Exploring a minibinder interface, mutation by mutation

The target is a bacterial thioredoxin-like fold domain-containing protein.

Target sequence: MAATRKIEVFSAGCAVCEDTIALINKIACPSCEVEILDMHKPEVSKKAKRYGIRSVPAVVVDGKLADCCAGRGPDEAALRAAGLGRPL

Starting minibinder: SPKAEVIIPELDFKRIYAIVREVAREEFGLRPSKRSPGPSIVILDIGEDGLPEKFLFYSEVEDKKGRKRIVRVVARRRKDGSLLIDIELLPPN

A model of the two together, with the target as the first chain:
């Protein structure tokens, strides 16, 4: 098993993006490694396109796009279902 | 509906949000929030080269009576890499 859970948050710096980051930091456990990816960078936008991301905020957990944010604000239950807050 | 167009030389989300706040205040006479008004999902159309070609978001603002109004923002990347930003104050609900 991996020692950490990798959390990637795709952000355009919007209010909902900031709310999502705040929620993730609130519920993340010590096993979580959170990285904020700024969409103005071409390499980040390219990665977002590979994940099929069409809106931000968007959250990817260990390479899998989470169902937290699907064109709306953050969903804590969906993030927890994806593994946030569960120690490894 | 009141509208404004702004061109910036390159993609800069924070600059776009600041421009929208300024237009709302100076052109529309409204009181935007100090950050991107929420809830504000940014919808993206990412091109084949991985660069955003078009994106859309909504900003909440207030009139002088404290009533909520919505500004729609559409940004399109032009051929030369600059962005054309269309800002429209939507009719009251």

All structures and binding effects here are computed rather than measured.

Problem: Binder loop residue Ile41 touches the target's Val16 and Gly71, while binder Lys79 makes no lasting contact. What comes of mutating isoleucine 41 and lysine 79 to glutamate?

Solution: The design ranks better, and both mutations stay. Glu41 hydrogen-bonds to target Ser55 and the Gly71 backbone. These polar partners may suit it, though neither mutation is tested alone.

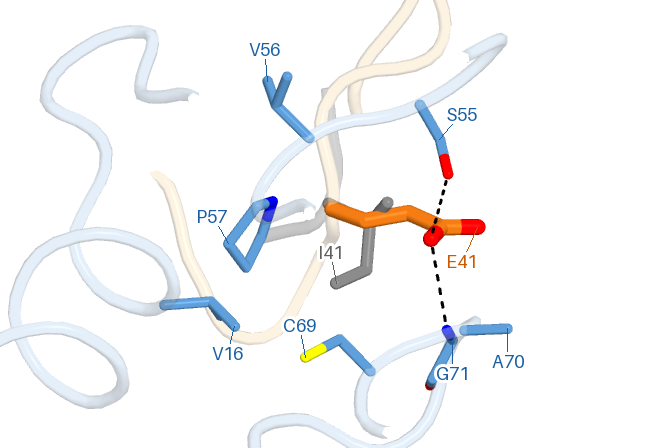
Isoleucine 41 (old side chain, gray) to glutamate (new, orange), with target Val16, Ser55 and Gly71 (blue). Throughout, dashed lines are the polar contacts of just the one model drawn; the discussion ignores those that don't recur across predictions.

Problem: Binder strand residue Val42 nestles against target Ala12, Cys14 and Val56, pairing backbones with Val56. The binder's Gly50 backbone hydrogen-bonds to target Ser45. What about valine 42 to lysine and glycine 50 to glutamate?

Solution: It ranks far worse than the best design so far. No reliable bound structure emerges, so contacts cannot explain why, but burying lysine's charge could be costly.

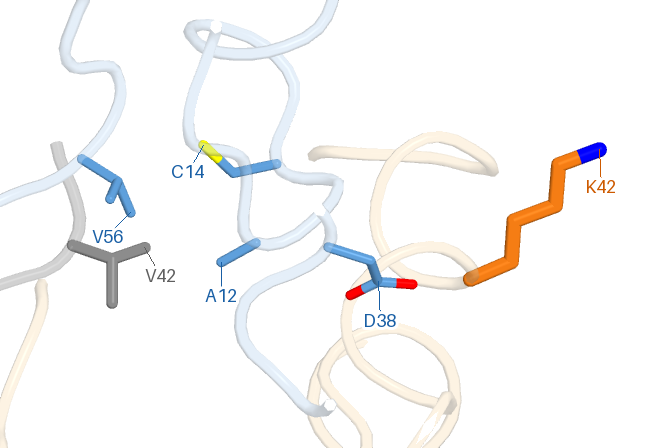
Valine 42 to lysine, overlaid on the earlier pose, with target Ala12, Cys14 and Val56.

Problem: On the same strand, Leu44 touches target Met39, Ser55 and Val56 and pairs backbones with Arg54. How do valine 42 to serine and leucine 44 to histidine fare?

Solution: They are predicted to impair binding greatly. Backbone pairing survives, but both side chains lose target Val56 and the binder shifts. Pairing probably needs hydrophobic support.

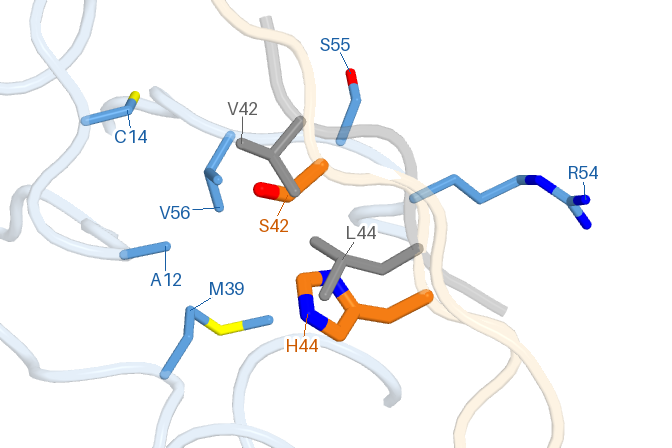
Valine 42 to serine and leucine 44 to histidine, with target Met39, Arg54 and Val56.

Problem: Binder Glu41 bonds to target Ser55 and Gly71, and binder strand residue Ile46 meets target Lys49. What follows from glutamate 41 to proline and isoleucine 46 to asparagine?

Solution: The design ranks worse. Pro41 instead meets target Cys14 and Val56, and Asn46 hydrogen-bonds to target Ser45, apparently a poor trade.

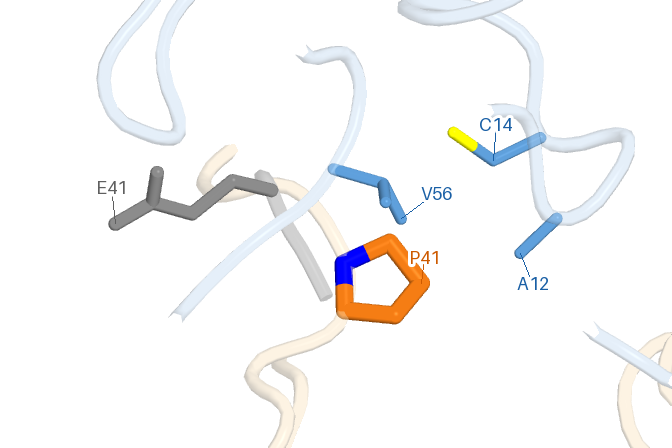
Glutamate 41 to proline, in the new pose, with target Cys14 and Val56.

Problem: Binder Glu53, unlike Glu41, has no stable target partner. What about glutamate 41 to arginine with glutamate 53 to aspartate?

Solution: Predicted binding is about unchanged, and neither is kept. Arg41 hydrogen-bonds to target Ser55 and the Cys69 backbone, suggesting that hydrogen bonding matters more here than the sign of the charge.

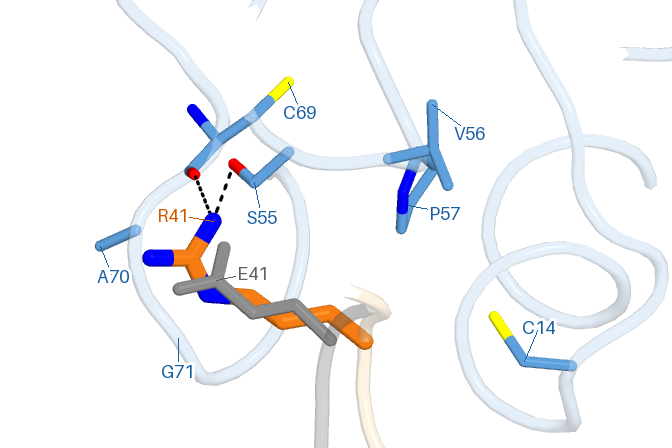
Glutamate 41 to arginine, with target Ser55, Cys69 and Gly71.

Problem: Binder Ile46 rests against target Lys49, and binder loop residue Asp49 grazes target Lys46. How do isoleucine 46 to tryptophan and aspartate 49 to tyrosine fare?

Solution: The design ranks about the same and is set aside. Trp46 covers Ser45, Ala48 and Lys49 on a target helix, while Tyr49 stays peripheral. Binder Arg35 loses its salt bridge to target Asp19, perhaps offsetting any gain.

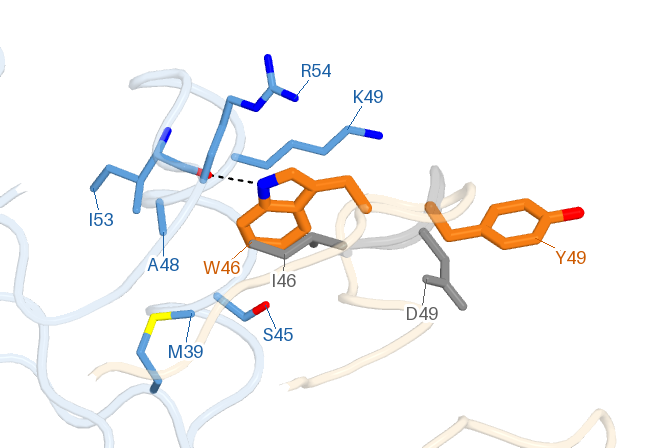
Isoleucine 46 to tryptophan and aspartate 49 to tyrosine, with target Ser45, Ala48 and Lys49.

Problem: In the binder's loops, Pro37 contacts target Cys14 and Ala15, and Pro52 touches target Ser45. What comes of proline 37 to arginine and proline 52 to isoleucine?

Solution: The design is more likely to bind, by the model, and both mutations carry forward. Arg37 takes over binder Arg35's salt bridge to target Asp19, and Ile52 adds hydrophobic contact with target Met39. Either could explain the gain.

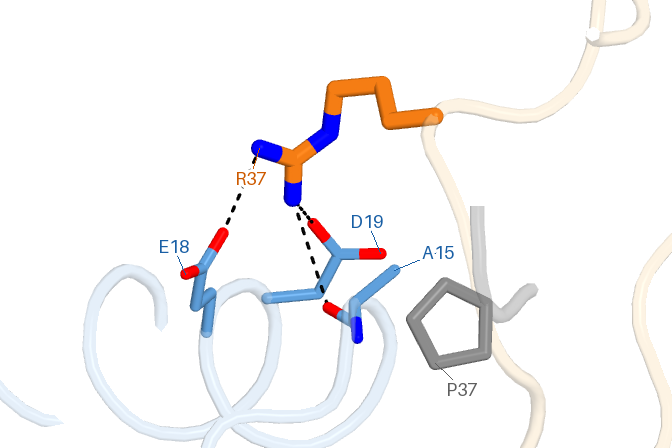
Proline 37 to arginine, in the new pose, with target Ala15 and Asp19.

Problem: Binder Pro39 pairs backbones with target Ala15, Ile43 skims target Arg54 and Ser55, and Ile52 touches target Met39 and Ser45. What about proline 39 to serine, isoleucine 43 to glutamate and isoleucine 52 to leucine?

Solution: It is predicted to bind worse. The new residues make only glancing contact, and binder positions 44 and 52 both lose target Met39, which may contribute.

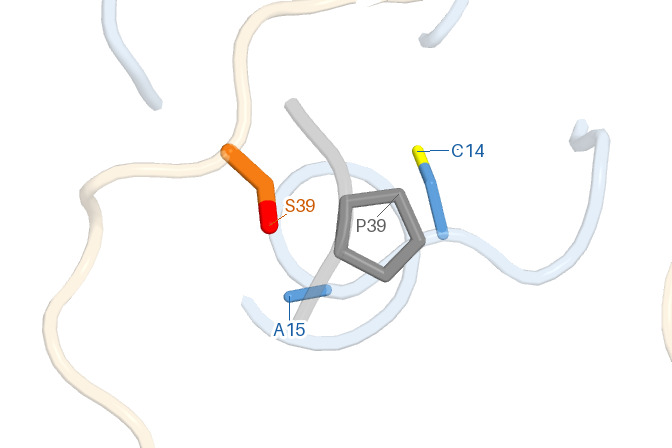
Proline 39 to serine, with target Cys14 and Ala15.

Problem: On the binder's strands, Ile43 only brushes the target, and Glu53 and Ser59 make no lasting contact. How do isoleucine 43 to tryptophan, glutamate 53 to serine and serine 59 to threonine fare?

Solution: Together they are predicted to improve binding, giving the new best design so far. Trp43 lies against target Ser55, and binder Phe13 gains a backbone hydrogen bond to target His40. The larger ring may help, but its share is not isolated.

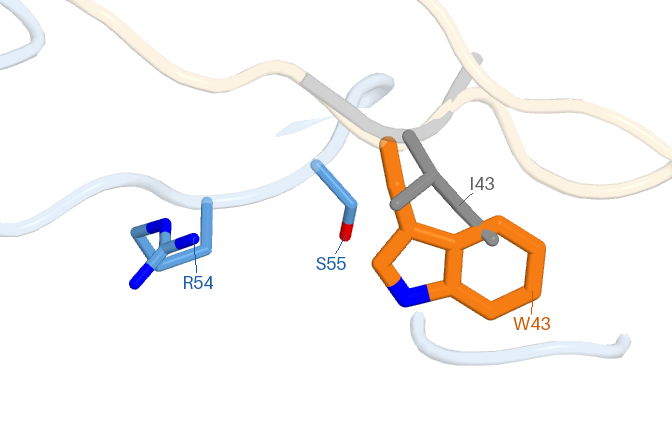
Isoleucine 43 to tryptophan, with target Arg54 and Ser55.

Problem: In the binder's loops, Ser40 hydrogen-bonds to the target's Gly71 backbone, and Glu48 grazes target Lys49. What follows from serine 40 to leucine and glutamate 48 to tryptophan?

Solution: The design ranks far worse. Neither newcomer makes much contact, and leucine has no hydroxyl to bond with target Gly71, a plausible cause.

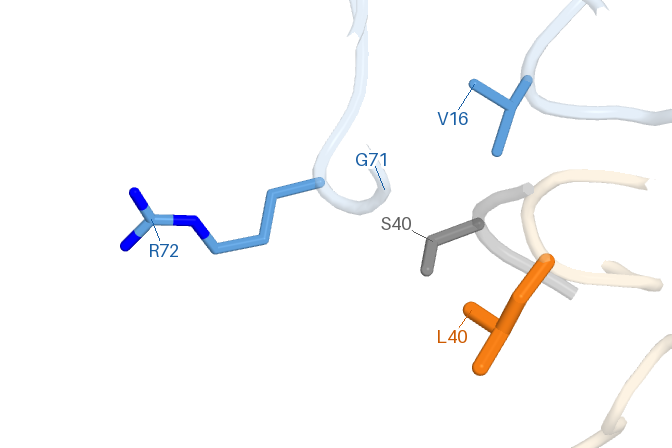
Serine 40 to leucine, with target Val16 and Gly71.

Problem: Binder Arg37, Ser40 and Ile52 engage target Asp19, Gly71 and Met39, respectively. What about arginine 37 to lysine, serine 40 to asparagine and isoleucine 52 to glutamine?

Solution: It is less likely to bind, by the model. Lys37 keeps the salt bridge, and Gln52 hydrogen-bonds to target Met39 and Ser45. Asn40 misses target Gly71, so polarity alone may not replace serine.

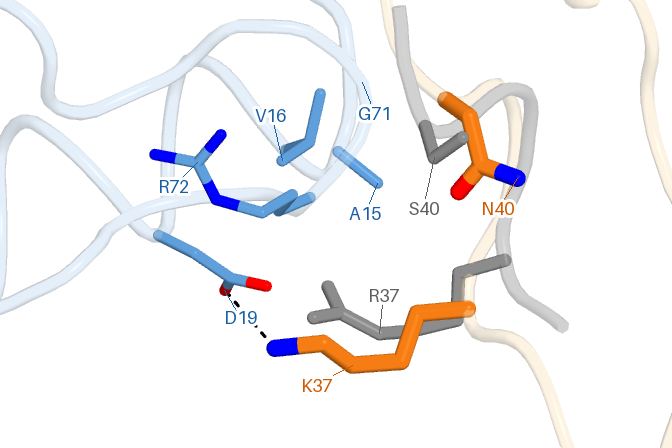
Serine 40 to asparagine and arginine 37 to lysine, with target Asp19 and Gly71.

Problem: Binder Arg37 contacts target Ala15 and Asp19, while Glu48 hardly reaches target Lys49. How do arginine 37 to leucine and glutamate 48 to aspartate fare?

Solution: They are predicted to impair binding sharply. Asp48 gains a salt bridge to target Lys49, but Leu37 disengages and binder Ser40 loses its hydrogen bond. The new bridge apparently cannot compensate.

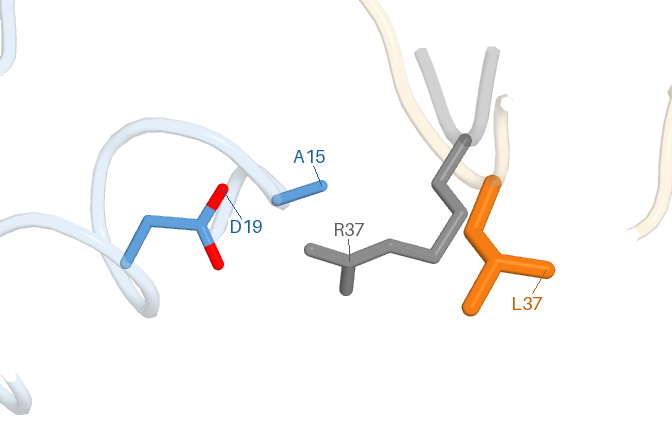
Arginine 37 to leucine, with target Ala15 and Asp19.

Problem: Binder Val42 and Leu44 pair with target Val56 and Arg54, and binder Asp45 skims that arginine. What comes of valine 42 to asparagine, leucine 44 to alanine and aspartate 45 to tyrosine?

Solution: The design ranks far worse and cannot be placed reliably on the target. Stripping hydrophobic bulk from the strand may be responsible, though there are no contacts to check.

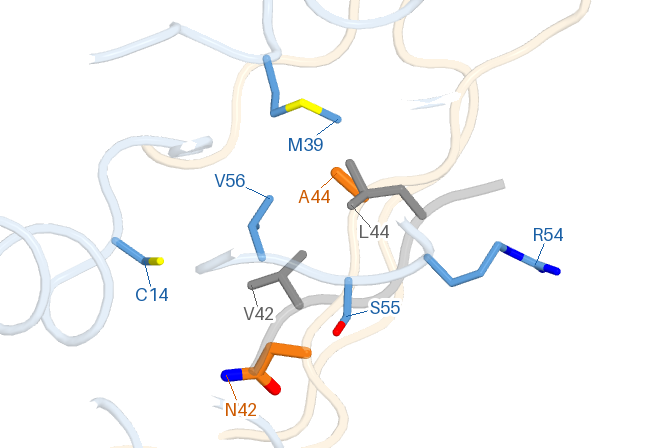
Leucine 44 to alanine and valine 42 to asparagine, overlaid on the earlier pose, with target Met39 and Val56.

Problem: Binder Arg37 bridges to target Asp19, and binder loop residue Leu51 leans on target Pro42. What about arginine 37 to tryptophan and leucine 51 to methionine?

Solution: It is predicted to bind worse. Met51 keeps the proline contact, but uncharged Trp37 finds no stable partner, pointing to the lost salt bridge as a possible cause.

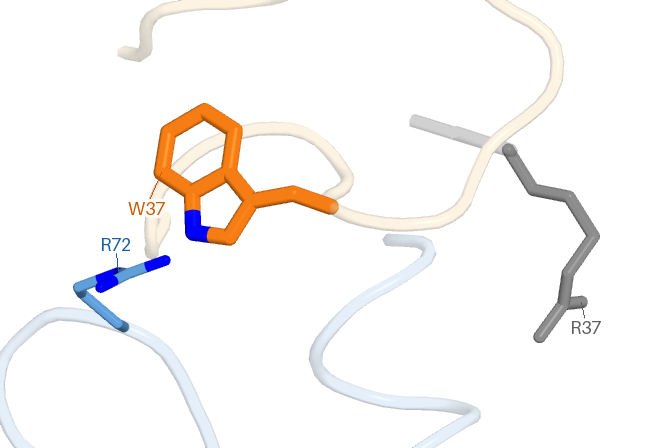
Arginine 37 to tryptophan, in the new pose, with target Arg72.

Problem: Binder Val42 pairs with target Val56, and Ile46 lies along target Ser45, Ala48 and Lys49. What follows from valine 42 to threonine and isoleucine 46 to methionine?

Solution: The design is far less likely to bind, by the model. Thr42 stays paired, while Met46 loses target Ser45 and the backbone hydrogen bond to Lys49. Binder Ser40's bond also goes. These modest changes only partly explain the drop.

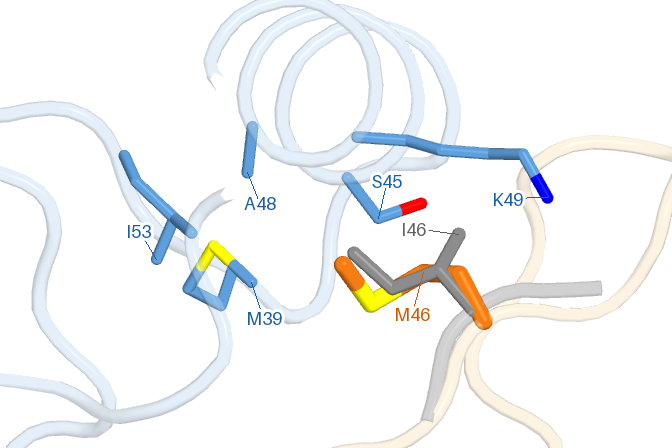
Isoleucine 46 to methionine, with target Ser45, Ala48 and Lys49.

Problem: Binder Arg37 holds target Asp19, and the binder's Gly50 backbone bonds to target Ser45. How do arginine 37 to valine and glycine 50 to glutamine fare?

Solution: The design ranks far worse. Both interactions vanish: valine offers no charge, and glutamine may resist a loop shape that glycine allows.

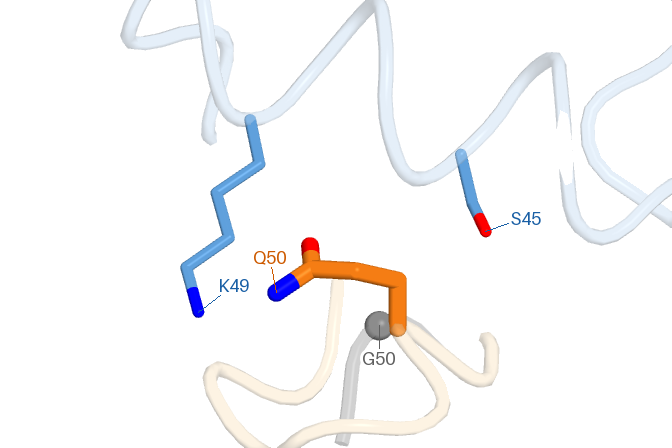
Glycine 50 to glutamine, in the new pose, with target Ser45 and Lys49.

Problem: Binder helix residue Phe13 contacts target Ala12, Cys14 and His40, Arg37 holds target Asp19, and Gly47 grazes target Lys49. What about phenylalanine 13 to methionine, arginine 37 to tyrosine and glycine 47 to threonine?

Solution: It is predicted to bind far worse. Met13 keeps target Ala12 and His40 but loses Cys14, and Tyr37 and Thr47 scarcely engage. The missing salt bridge is again a suspect.

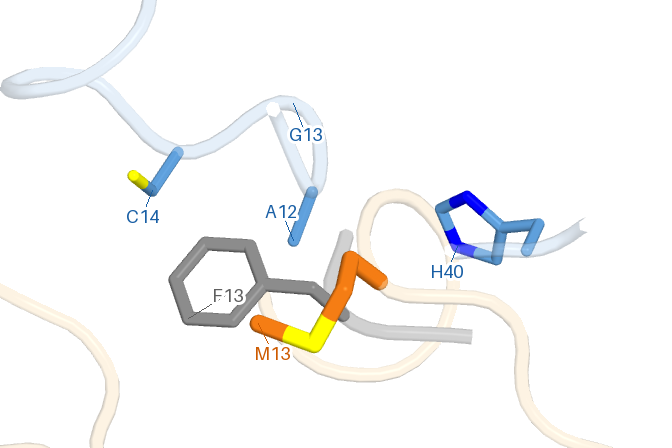
Phenylalanine 13 to methionine, with target Ala12, Cys14 and His40.

The overall best design comes from round nine and ranks far better than the start, with a confidently predicted interface. It carries Arg37, Glu41, Trp43, Ile52, Ser53, Thr59 and Glu79.

Final sequence: SPKAEVIIPELDFKRIYAIVREVAREEFGLRPSKRSRGPSEVWLDIGEDGLISKFLFYTEVEDKKGRKRIVRVVARRREDGSLLIDIELLPPN

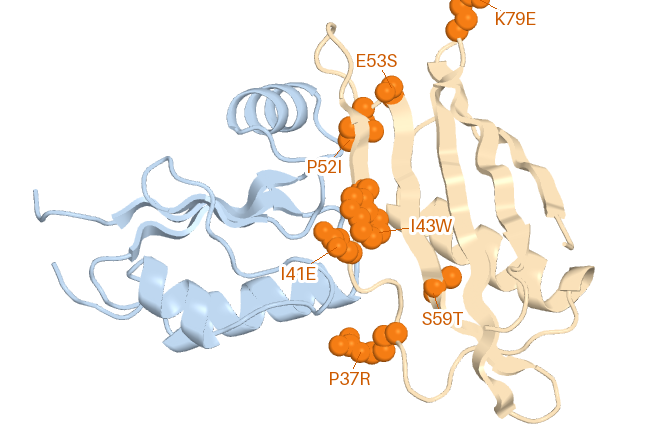
The final complex, with the target pale blue, the binder pale orange and mutated side chains as orange spheres.

The predictions favor a binder strand paired with target Arg54 and Val56, supported by hydrophobic Val42 and Leu44, with Trp43 alongside. In the preceding binder loop, they favor arginine at 37 for target Asp19, small, polar serine at 40 for target Gly71, and a hydrogen-bonding glutamate or arginine at 41 for target Ser55. Binder Phe13 covers target Ala12 and Cys14, while the binder's nonpolar Ile46, Leu51 and Ile52, with flexible Gly50, meet the target from Met39 to Lys49.

Because mutations come in groups, each preference is an inference. The patterns to avoid are polar replacements at binder positions 42 and 44, swapping Arg37 for an uncharged residue, and larger side chains at 40 or 50.